User: The target is CutA, the divalent-cation tolerance protein, from an archaeon, and the binder is a nanobody.
Target sequence: MASIILSTVSKMEDAERIAEILVTERLAACVNIIGPISSVYRWKDKIEKRTELTLLIKTSRERSKSAMYRLTEIHPYEVPEAISLDTSDGSSKYLKWIEDSTVVR
Starting nanobody sequence: QVKLQESGGGLVQPGESLTLSCAVSVRNFSKFDAGWYRQAPGKQREMVASIYVGDYTKYLDSVKGRFTVSRDNTKNTVKLQMNSLKPEDTAIYYCNAIRKFRAGEDEYWGQGTQVTVSS

Backbone model:
């Protein structure tokens, strides 16, 4: 079974760096970089509007906690977004590829 | 107050090596990107080597394979190993550190150290 970790960054350079680190370290099978997105949020009692990028981090359920921990270590924000969603189902070949890509060496 | 102090510059012959070091007076240096820039007379400042949070590195094409950037987060230092130096590497080398936030960044520079490679 797999997990999808959601994260957000402001710069493509950081998105690419994070993606490369997680895949190289076998903490993710794939990272999709989606954007630009518009973000609206409250921060220190002000409403902020920013352009950002979303990371979809595809990993195994077994590696999900390690991937989130690593993500928070390398993320540029004060309060990094790292939210995991467990998949309910998926194509068997794709799920196996995720498992095989995230095996601890 | 954040301070960056470079050391290790000097005059060398072509083909020789130098190690530049930069001491960065911060708490939590592991959360900073760091790197080295250079500026030759009459030229714009250019990135030479960067080392990001998580030790991801980038290099100027003309120094790849000759220069290596590294960091020690326990000693708050970033180093540039410069091998096979050429006259075109002659410049003032500046240490740089960046602390990023969701909305902006703080950027800090050292005073620079001269590297001269004689022809």
């Amino acid at each position: 079974m797999a997990s999808i970790i959601l994260s957000t960054v402001s710069k493509m350079e950081d998105a690419e760096r994070i993606a490369e680190i997680l895949v190289t370290e076998r903490l993710a099978a794939c990272v999709n970089i989606i954007g630009p997105i518009s973000s609206v949020y409250r921060w220190k009692d002000k409403i902020e509007k920013r352009t950002e990028l979303t990371l979809l981090i595809k990993t195994s359920r077994e590696r999900s906690k390690s991937a989130m921990y690593r993500l928070t270590e390398i993320h540029p924000y004060e309060v990094p977004e790292a939210i995991s969603l467990d998949t309910s189902d998926g194509s068997s070949k794709y799920l196996k590829w995720i498992e095989d890509s995230t095996v601890v060496r | 107050q954040v301070k960056l102090q470079e050391s290790g510059g000097g005059l060398v012959q072509p083909g020789e090596s130098l190690t530049l070091s930069c001491a960065v007076s911060v708490r939590n240096f592991s959360k900073f990107d760091a790197g080295w820039y250079r500026q030759a007379p009459g030229k714009q400042r250019e990135m030479v080597a960067s080392i990001y949070v998580g030790d991801y590195t980038k290099y100027l094409d003309s120094v790849k394979g000759r220069f290596t950037v590294s960091r020690d987060n326990t000693k708050n230092t970033v180093k540039l190993q410069m091998n096979s130096l050429k006259p075109e590497d002659t410049a003032i080398y500046y240490c740089n550190a960046i602390r990023k936030f969701r909305a902006g960044e703080d950027e800090y520079w050292g005073q620079g150290t001269q590297v001269t490679v004689s022809s």
Structures and effects here are all computed, not measured: each effect comes from comparing how a structure prediction model scores the interfaces. Residues are numbered sequentially along each chain. Take the starting nanobody as the parent sequence. What does Tyr56Gln do?

Reply: Predicted affinity falls, so the parent sequence stays. Tyr56 sits in CDR2, where it packs against the target's helical Arg17, Glu20 and Ile21 and hydrogen-bonds to Glu20. For the Gln56 mutant the model settles on no reliable pose, so its new contacts can't be read. A likely reason for the loss is that glutamine has no aromatic ring to cover this patch.

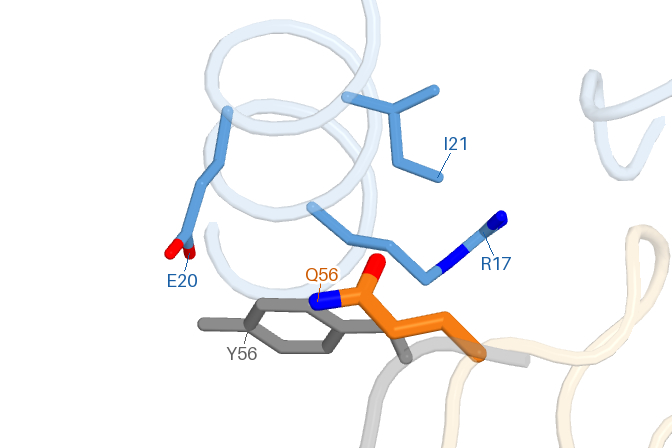
Tyr56Gln, with the old side chain in gray, the new one in orange and target residues Arg17, Glu20 and Ile21 in blue. Dashes in these pictures mark polar contacts in a single prediction; the discussion ignores those that don't recur across predictions.

User: Next, three mutations together: Val53Trp in CDR2, with Arg102Tyr and Glu105Tyr in CDR3. How does that mutant fare?

Reply: It comes out far behind in the prediction, and the parent sequence is kept. In the parent, Val53 packs on target Ile74 and its backbone hydrogen-bonds to Arg17. Arg102 forms a salt bridge with target Glu52 and packs on Tyr41 and Tyr77, while Glu105 forms a salt bridge with target Lys11. The mutant has no dependable pose. Two charged partners disappear at once, which may well hurt, but this trial can't say which mutation does the damage.

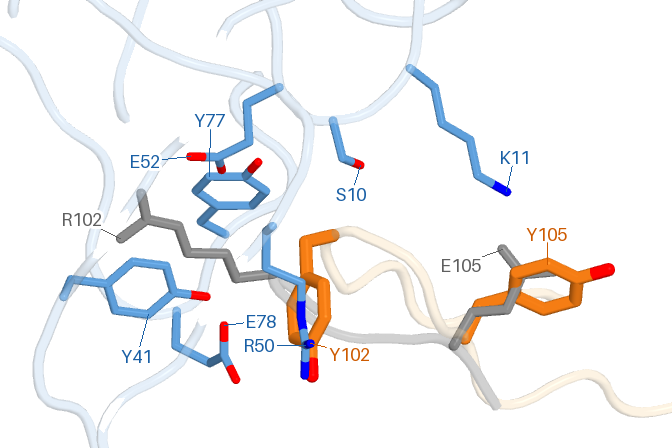
Arg102Tyr and Glu105Tyr, laid onto the parent's pose, near target residues Lys11, Tyr41, Glu52 and Tyr77.

User: What about Arg99Lys, which keeps the positive charge in CDR3?

Reply: The prediction shows essentially no change, so the mutation isn't carried forward. Arg99 only grazes the target's Pro76, whereas Lys99 packs on Glu78 and forms a salt bridge with it. Other contacts shift in exchange: Tyr56 no longer packs on target Glu20, Phe101 no longer packs on Glu78, and Arg102's backbone hydrogen bond moves from Glu78 to Tyr41. The new charge pair is probably offset by these losses.

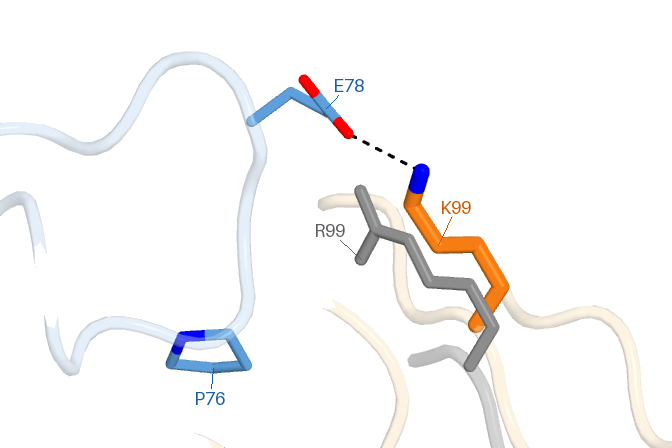
Arg99Lys beside target residues Pro76 and Glu78.

User: And Arg102Ile on its own?

Reply: This is a large predicted loss, and the parent sequence stands. Arg102 reaches target Glu52 with a salt bridge, packs on Tyr41 and Tyr77, and hydrogen-bonds to Glu78 through its backbone. No trustworthy pose emerges for Ile102. Isoleucine is uncharged, so it cannot pair with Glu52, and that probably matters here.

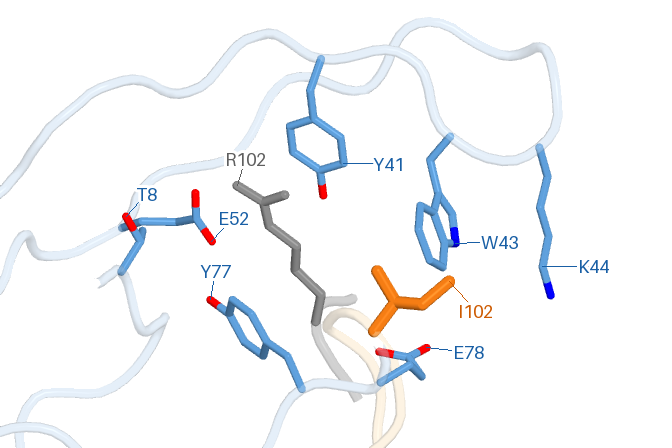
Arg102Ile, laid onto the parent's pose, near target residues Tyr41, Glu52, Tyr77 and Glu78.

User: Does a large aromatic do any differently at that position, as in Arg102Trp?

Reply: The mutant comes out behind in the prediction, though not by as much as Ile102, and it is set aside. Tryptophan could in principle stack with the target's Tyr41 and Tyr77, but the model again gives no pose firm enough to show whether it does. Like isoleucine, it has no charge to offer Glu52.

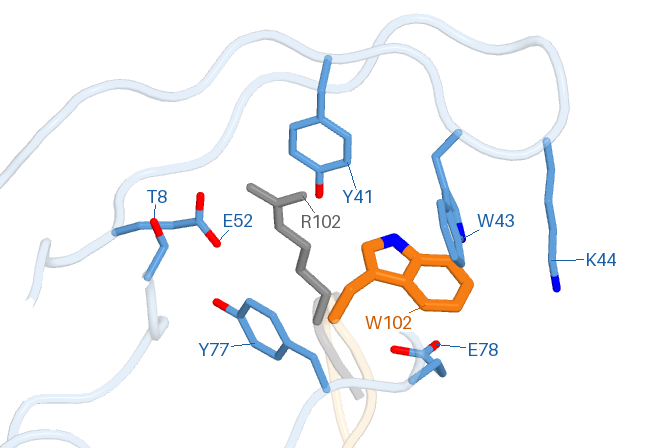
Arg102Trp, laid onto the parent's pose, near target residues Tyr41, Trp43, Glu52 and Tyr77.

User: Now a combined mutant: Lys31Arg in CDR1, with Gly54Ala and Tyr56Trp in CDR2. What is its effect?

Reply: Predicted affinity rises strongly, and this triple mutant becomes the parent sequence. Lys31 has no steady contact with the target, while Arg31's side chain hydrogen-bonds to the backbone of Glu73 and His75. Trp56 keeps the packing on Arg17 and Glu20 and the hydrogen bond to Glu20, and trades Ile21 for Glu16. Residue 54 only brushes the target before and after. The new Arg31 and Trp56 contacts are plausible sources of the gain, but the three mutations are not separated here.

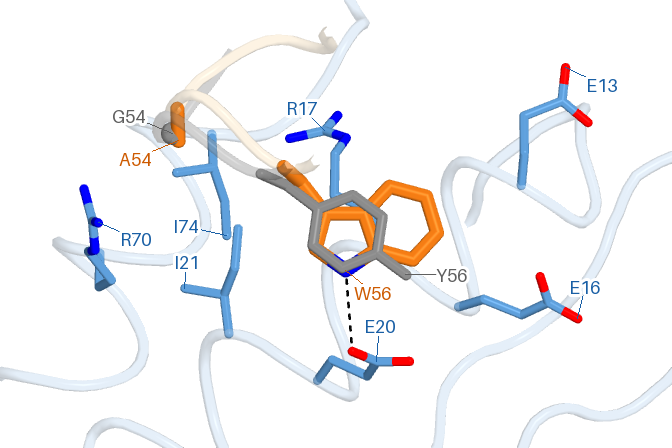
Tyr56Trp and Gly54Ala near target residues Glu16, Arg17, Glu20 and Ile74.

User: In that new parent, what does Ala103His do?

Reply: It brings a predicted loss and is not kept. Ala103, in CDR3, barely meets the target's strands. His103 packs on and hydrogen-bonds to target Tyr41 and Trp43, and Arg31 and Arg99 also gain hydrogen bonds to the target's backbone. Yet Phe101 stops packing on Glu78, and Arg102 loses its backbone hydrogen bond there. The larger side chain may be disturbing its neighbours in the loop.

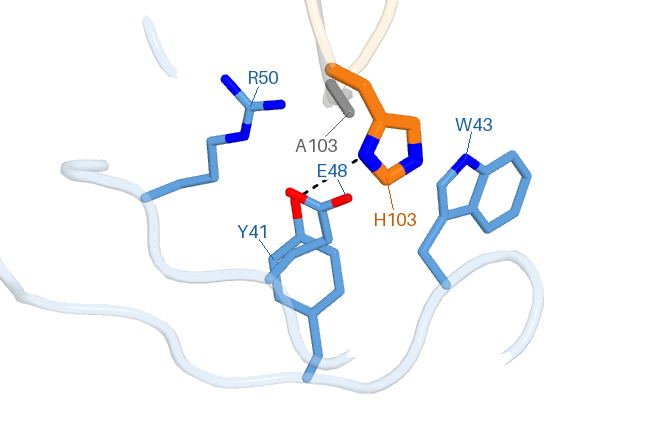
Ala103His near target residues Tyr41, Trp43, Glu48 and Arg50.

User: Lys100Val would remove a charge from CDR3. What is predicted?

Reply: The mutant comes out ahead, and Val100 is carried into the parent sequence. This happens even though Lys100 gives up salt bridges with target Glu13 and Asp14. Val100 packs on Lys11 and Pro76 instead, Val53 now packs on Arg17, and Glu105 makes a salt bridge with Lys11. A small nonpolar side chain probably suits Pro76 well enough to repay the lost charge pairs.

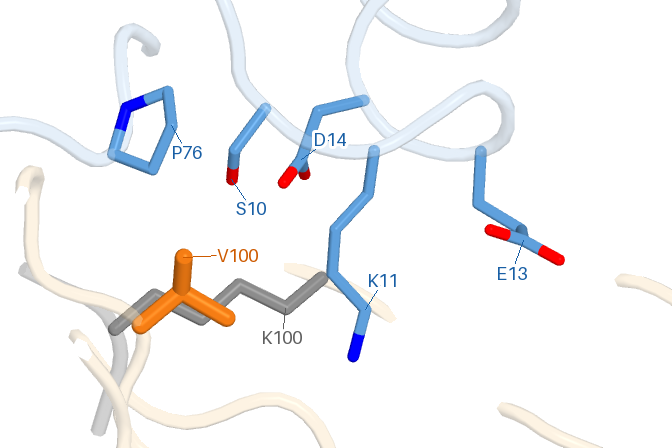
Lys100Val near target residues Lys11, Glu13, Asp14 and Pro76.

User: What if Arg31Lys, Val100Lys and Phe101Leu are made together?

Reply: Predicted affinity falls sharply, and the parent sequence is unchanged. Lys31 still hydrogen-bonds to the target's backbone, at Thr72, Glu73 and His75, and Leu101 still packs on Glu78. Lys100 regains its salt bridges with Glu13 and Asp14, but Glu105 loses the one with Lys11. The return of Lys100 fits the previous result, though the shares of the three mutations can't be told apart.

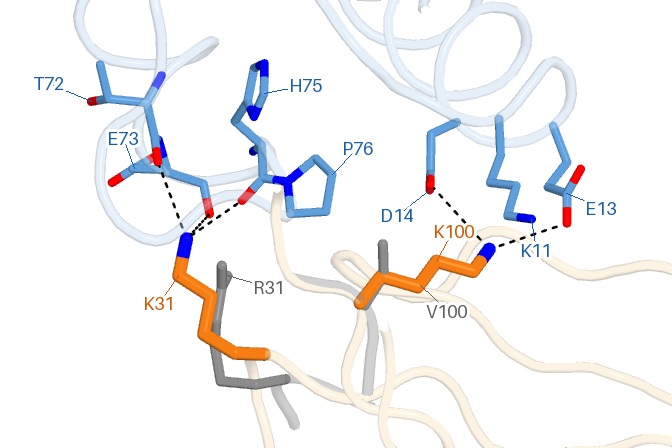
Val100Lys and Arg31Lys near target residues Lys11, Glu13, Asp14, Glu73 and His75.

User: Back to position 102: how does Arg102Val do?

Reply: It falls far behind in the prediction, so Arg102 remains. The binder takes up a different pose, in which Val102 merely skims target Thr24 and Glu25, and the contacts with Tyr41, Glu52, Tyr77 and Glu78 are gone. As with isoleucine, the likely problem is an uncharged side chain where Glu52 calls for a positive one.

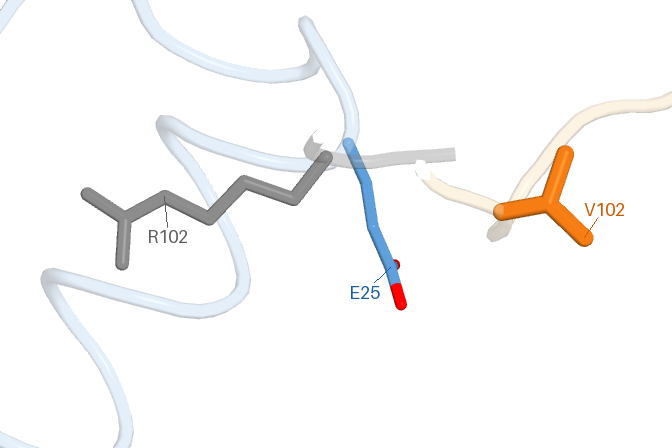
Arg102Val, with the old binder laid onto the new pose, near target residue Glu25.

User: Ala103Pro, then?

Reply: That is a large predicted loss, and the mutation is dropped. Ala103's backbone hydrogen-bonds to target Arg50; Pro103's bonds to Tyr41 instead, and its ring packs there. The whole pose shifts. Trp56 picks up contacts with Lys11, Glu13 and Asp14, while Tyr52 in CDR2 loses its packing on Glu13 and Arg17. Proline stiffens the backbone, which may not suit this loop.

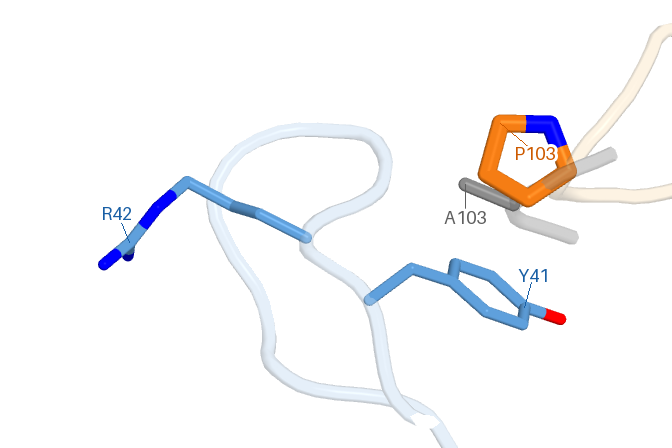
Ala103Pro, with the old binder laid onto the new pose, near target residues Tyr41 and Arg42.

User: Arg102Tyr has so far appeared only in a combination. What does it do alone?

Reply: Alone, it is still predicted to weaken binding greatly, and the parent keeps Arg102. This time the pose is readable. Tyr102 packs on target Tyr41, Trp43 and Tyr77, and its backbone hydrogen-bonds to Arg50 and Glu78. What it lacks is the salt bridge with Glu52. The extra aromatic contact evidently doesn't make up for that missing charge pair in the prediction.

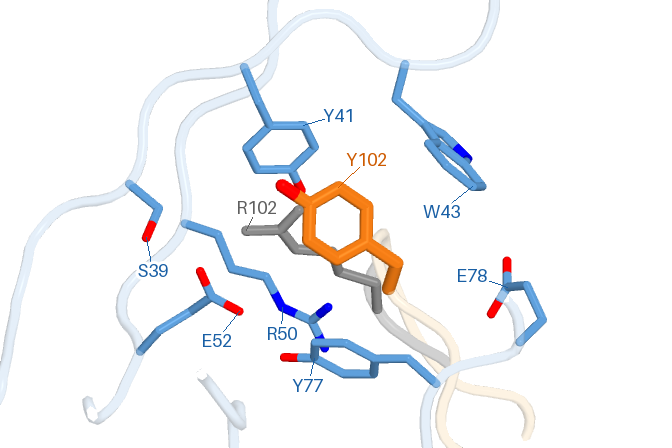
Arg102Tyr near target residues Tyr41, Trp43, Arg50, Glu52 and Tyr77.

User: And an aromatic in CDR1, Arg31Phe?

Reply: The model predicts a large loss, leaving the parent sequence in place. Arg31's side chain hydrogen-bonds to the backbone of target Glu73 and His75. Phe31 yields no reliable pose, but phenylalanine's side chain cannot form hydrogen bonds of that kind, which probably explains much of the drop.

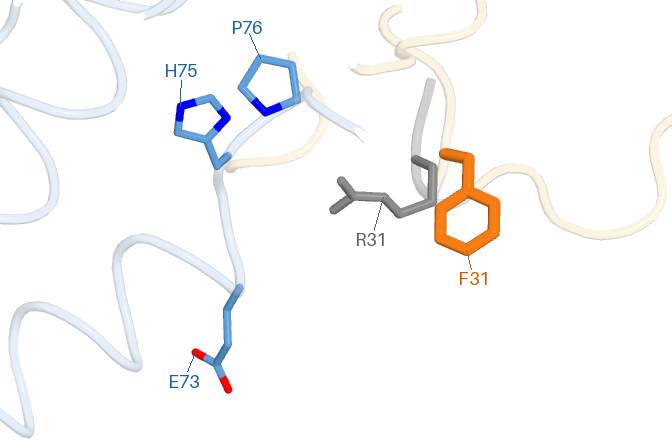
Arg31Phe, laid onto the parent's pose, near target residues Glu73, His75 and Pro76.

User: How about Phe101Glu in CDR3?

Reply: The mutant comes out behind, and Phe101 stays. Phe101 packs on target Glu78. Glu101 touches more of the target, packing on Trp43, Tyr77 and Glu78 and hydrogen-bonding to Glu78's backbone, but it also sets one negative charge close to another. That repulsion may contribute to the loss, as may the disappearance of the salt bridge between Lys58 in CDR2 and target Glu16.

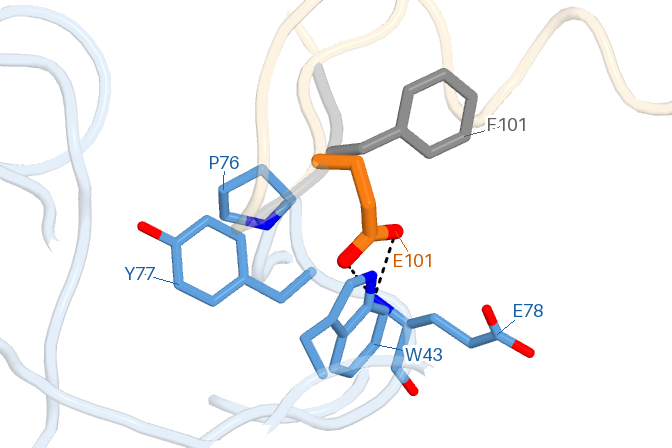
Phe101Glu near target residues Trp43, Pro76, Tyr77 and Glu78.

User: Gly104 has no side chain to offer. What does Gly104Thr change?

Reply: Predicted affinity drops a long way, and the glycine is retained. Gly104 barely reaches target Arg50, whereas Thr104 hydrogen-bonds to Tyr41 and packs on Trp43. The pose shifts, however, and Tyr52 loses its packing on Glu13 and Arg17. There may simply be little room for a side chain here.

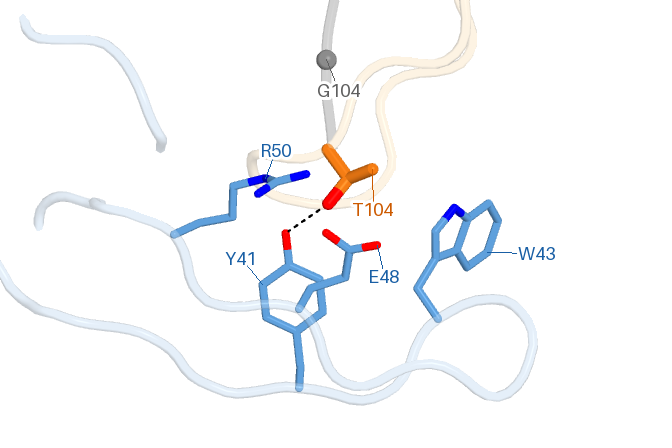
Gly104Thr near target residues Tyr41, Trp43, Glu48 and Arg50.

User: What does the small step Val53Ile do in CDR2?

Reply: It gives a predicted gain, and Ile53 joins the parent sequence. The backbone hydrogen bond to target Arg17 and the packing on that residue both remain, and Ile53 also packs on Ile74. The slightly larger nonpolar side chain probably covers that greasy spot better.

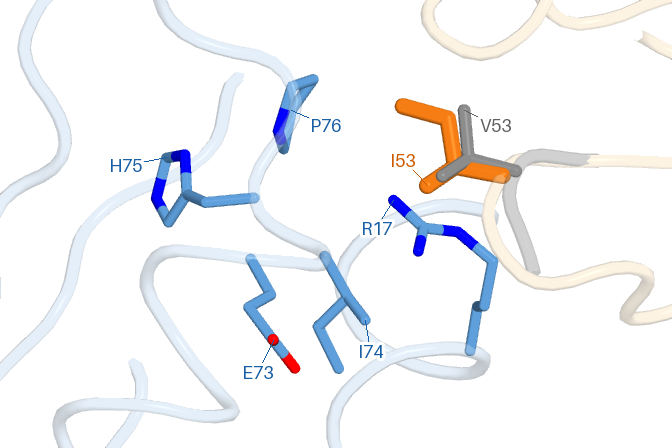
Val53Ile near target residues Arg17, Glu73, Ile74 and His75.

User: Would a smaller aromatic serve at position 56, as in Trp56Phe?

Reply: Not according to the prediction, where affinity falls and Trp56 is kept. Phe56 still packs on target Arg17 and Glu20, but it loses the packing on Glu16 and the hydrogen bond to Glu20. Phenylalanine is smaller and has no polar group in its side chain, which fits both losses.

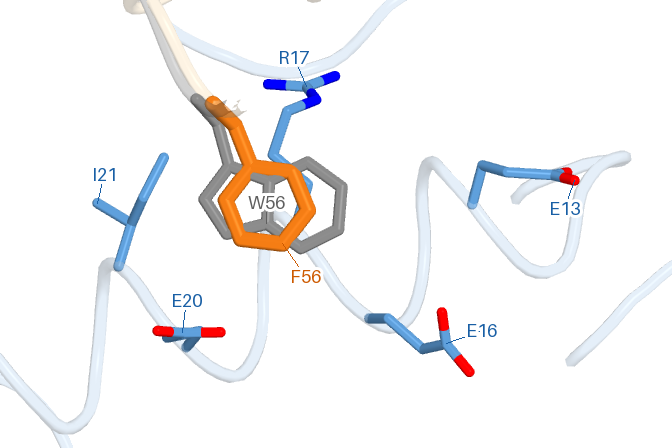
Trp56Phe near target residues Glu13, Glu16, Arg17 and Glu20.

User: And Gly104Gln, with a longer polar side chain?

Reply: The mutant lands far behind in the prediction, so the parent sequence holds. Gln104 hydrogen-bonds to target Glu48, but Trp56 stops packing on Glu20 and Lys58 loses its salt bridge with Glu16. As with threonine, a side chain at this position seems to cost more than its own contact returns.

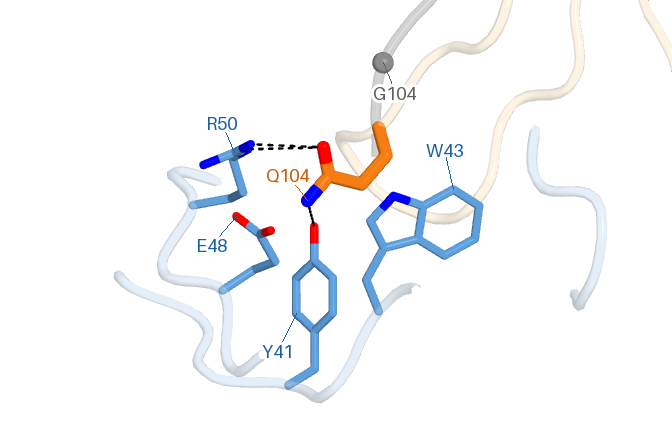
Gly104Gln near target residues Tyr41, Trp43, Glu48 and Arg50.

User: Which sequence is the overall best, and what does this target want from a binder?

Reply: The best is the current parent sequence, predicted to be far better than the start. It carries Lys31Arg, Val53Ile, Gly54Ala, Tyr56Trp and Lys100Val.
Final nanobody sequence: QVKLQESGGGLVQPGESLTLSCAVSVRNFSRFDAGWYRQAPGKQREMVASIYIADWTKYLDSVKGRFTVSRDNTKNTVKLQMNSLKPEDTAIYYCNAIRVFRAGEDEYWGQGTQVTVSS

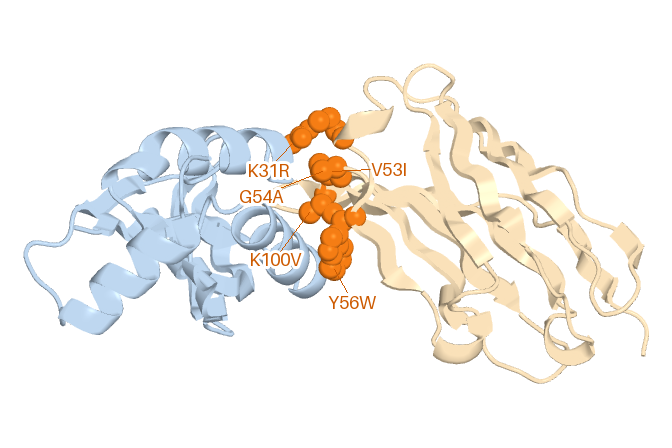
The whole final complex, with the target in pale blue, the binder in pale orange and the side chains that differ from the start as orange spheres.

The predictions most clearly favor arginine at 102, in reach of target Glu52: isoleucine, valine, tryptophan and tyrosine all lose there, even when tyrosine packs well. Position 56 wants a large aromatic that can also hydrogen-bond to Glu20. Tryptophan arrives in a combination, but glutamine loses to tyrosine, and phenylalanine to tryptophan. Position 53 favors a nonpolar side chain that fills the space by Ile74, and isoleucine does this better than valine.

At 100, valine against Lys11 and Pro76 is preferred to lysine, despite the acidic residues nearby. At 31, a side chain that hydrogen-bonds to the target's backbone looks useful and phenylalanine does not, though arginine's edge over lysine is never tested alone. Phe101 is better than a glutamate beside Glu78, while leucine there remains unresolved. Glu105 pairs with Lys11, but its worth is not isolated either, nor is that of Ala54.

Avoid adding bulk at 103 and 104, where alanine and glycine do best in the prediction. New contacts there come with losses elsewhere, so a mutation on this target is best judged by the whole interface, not by the bonds it adds.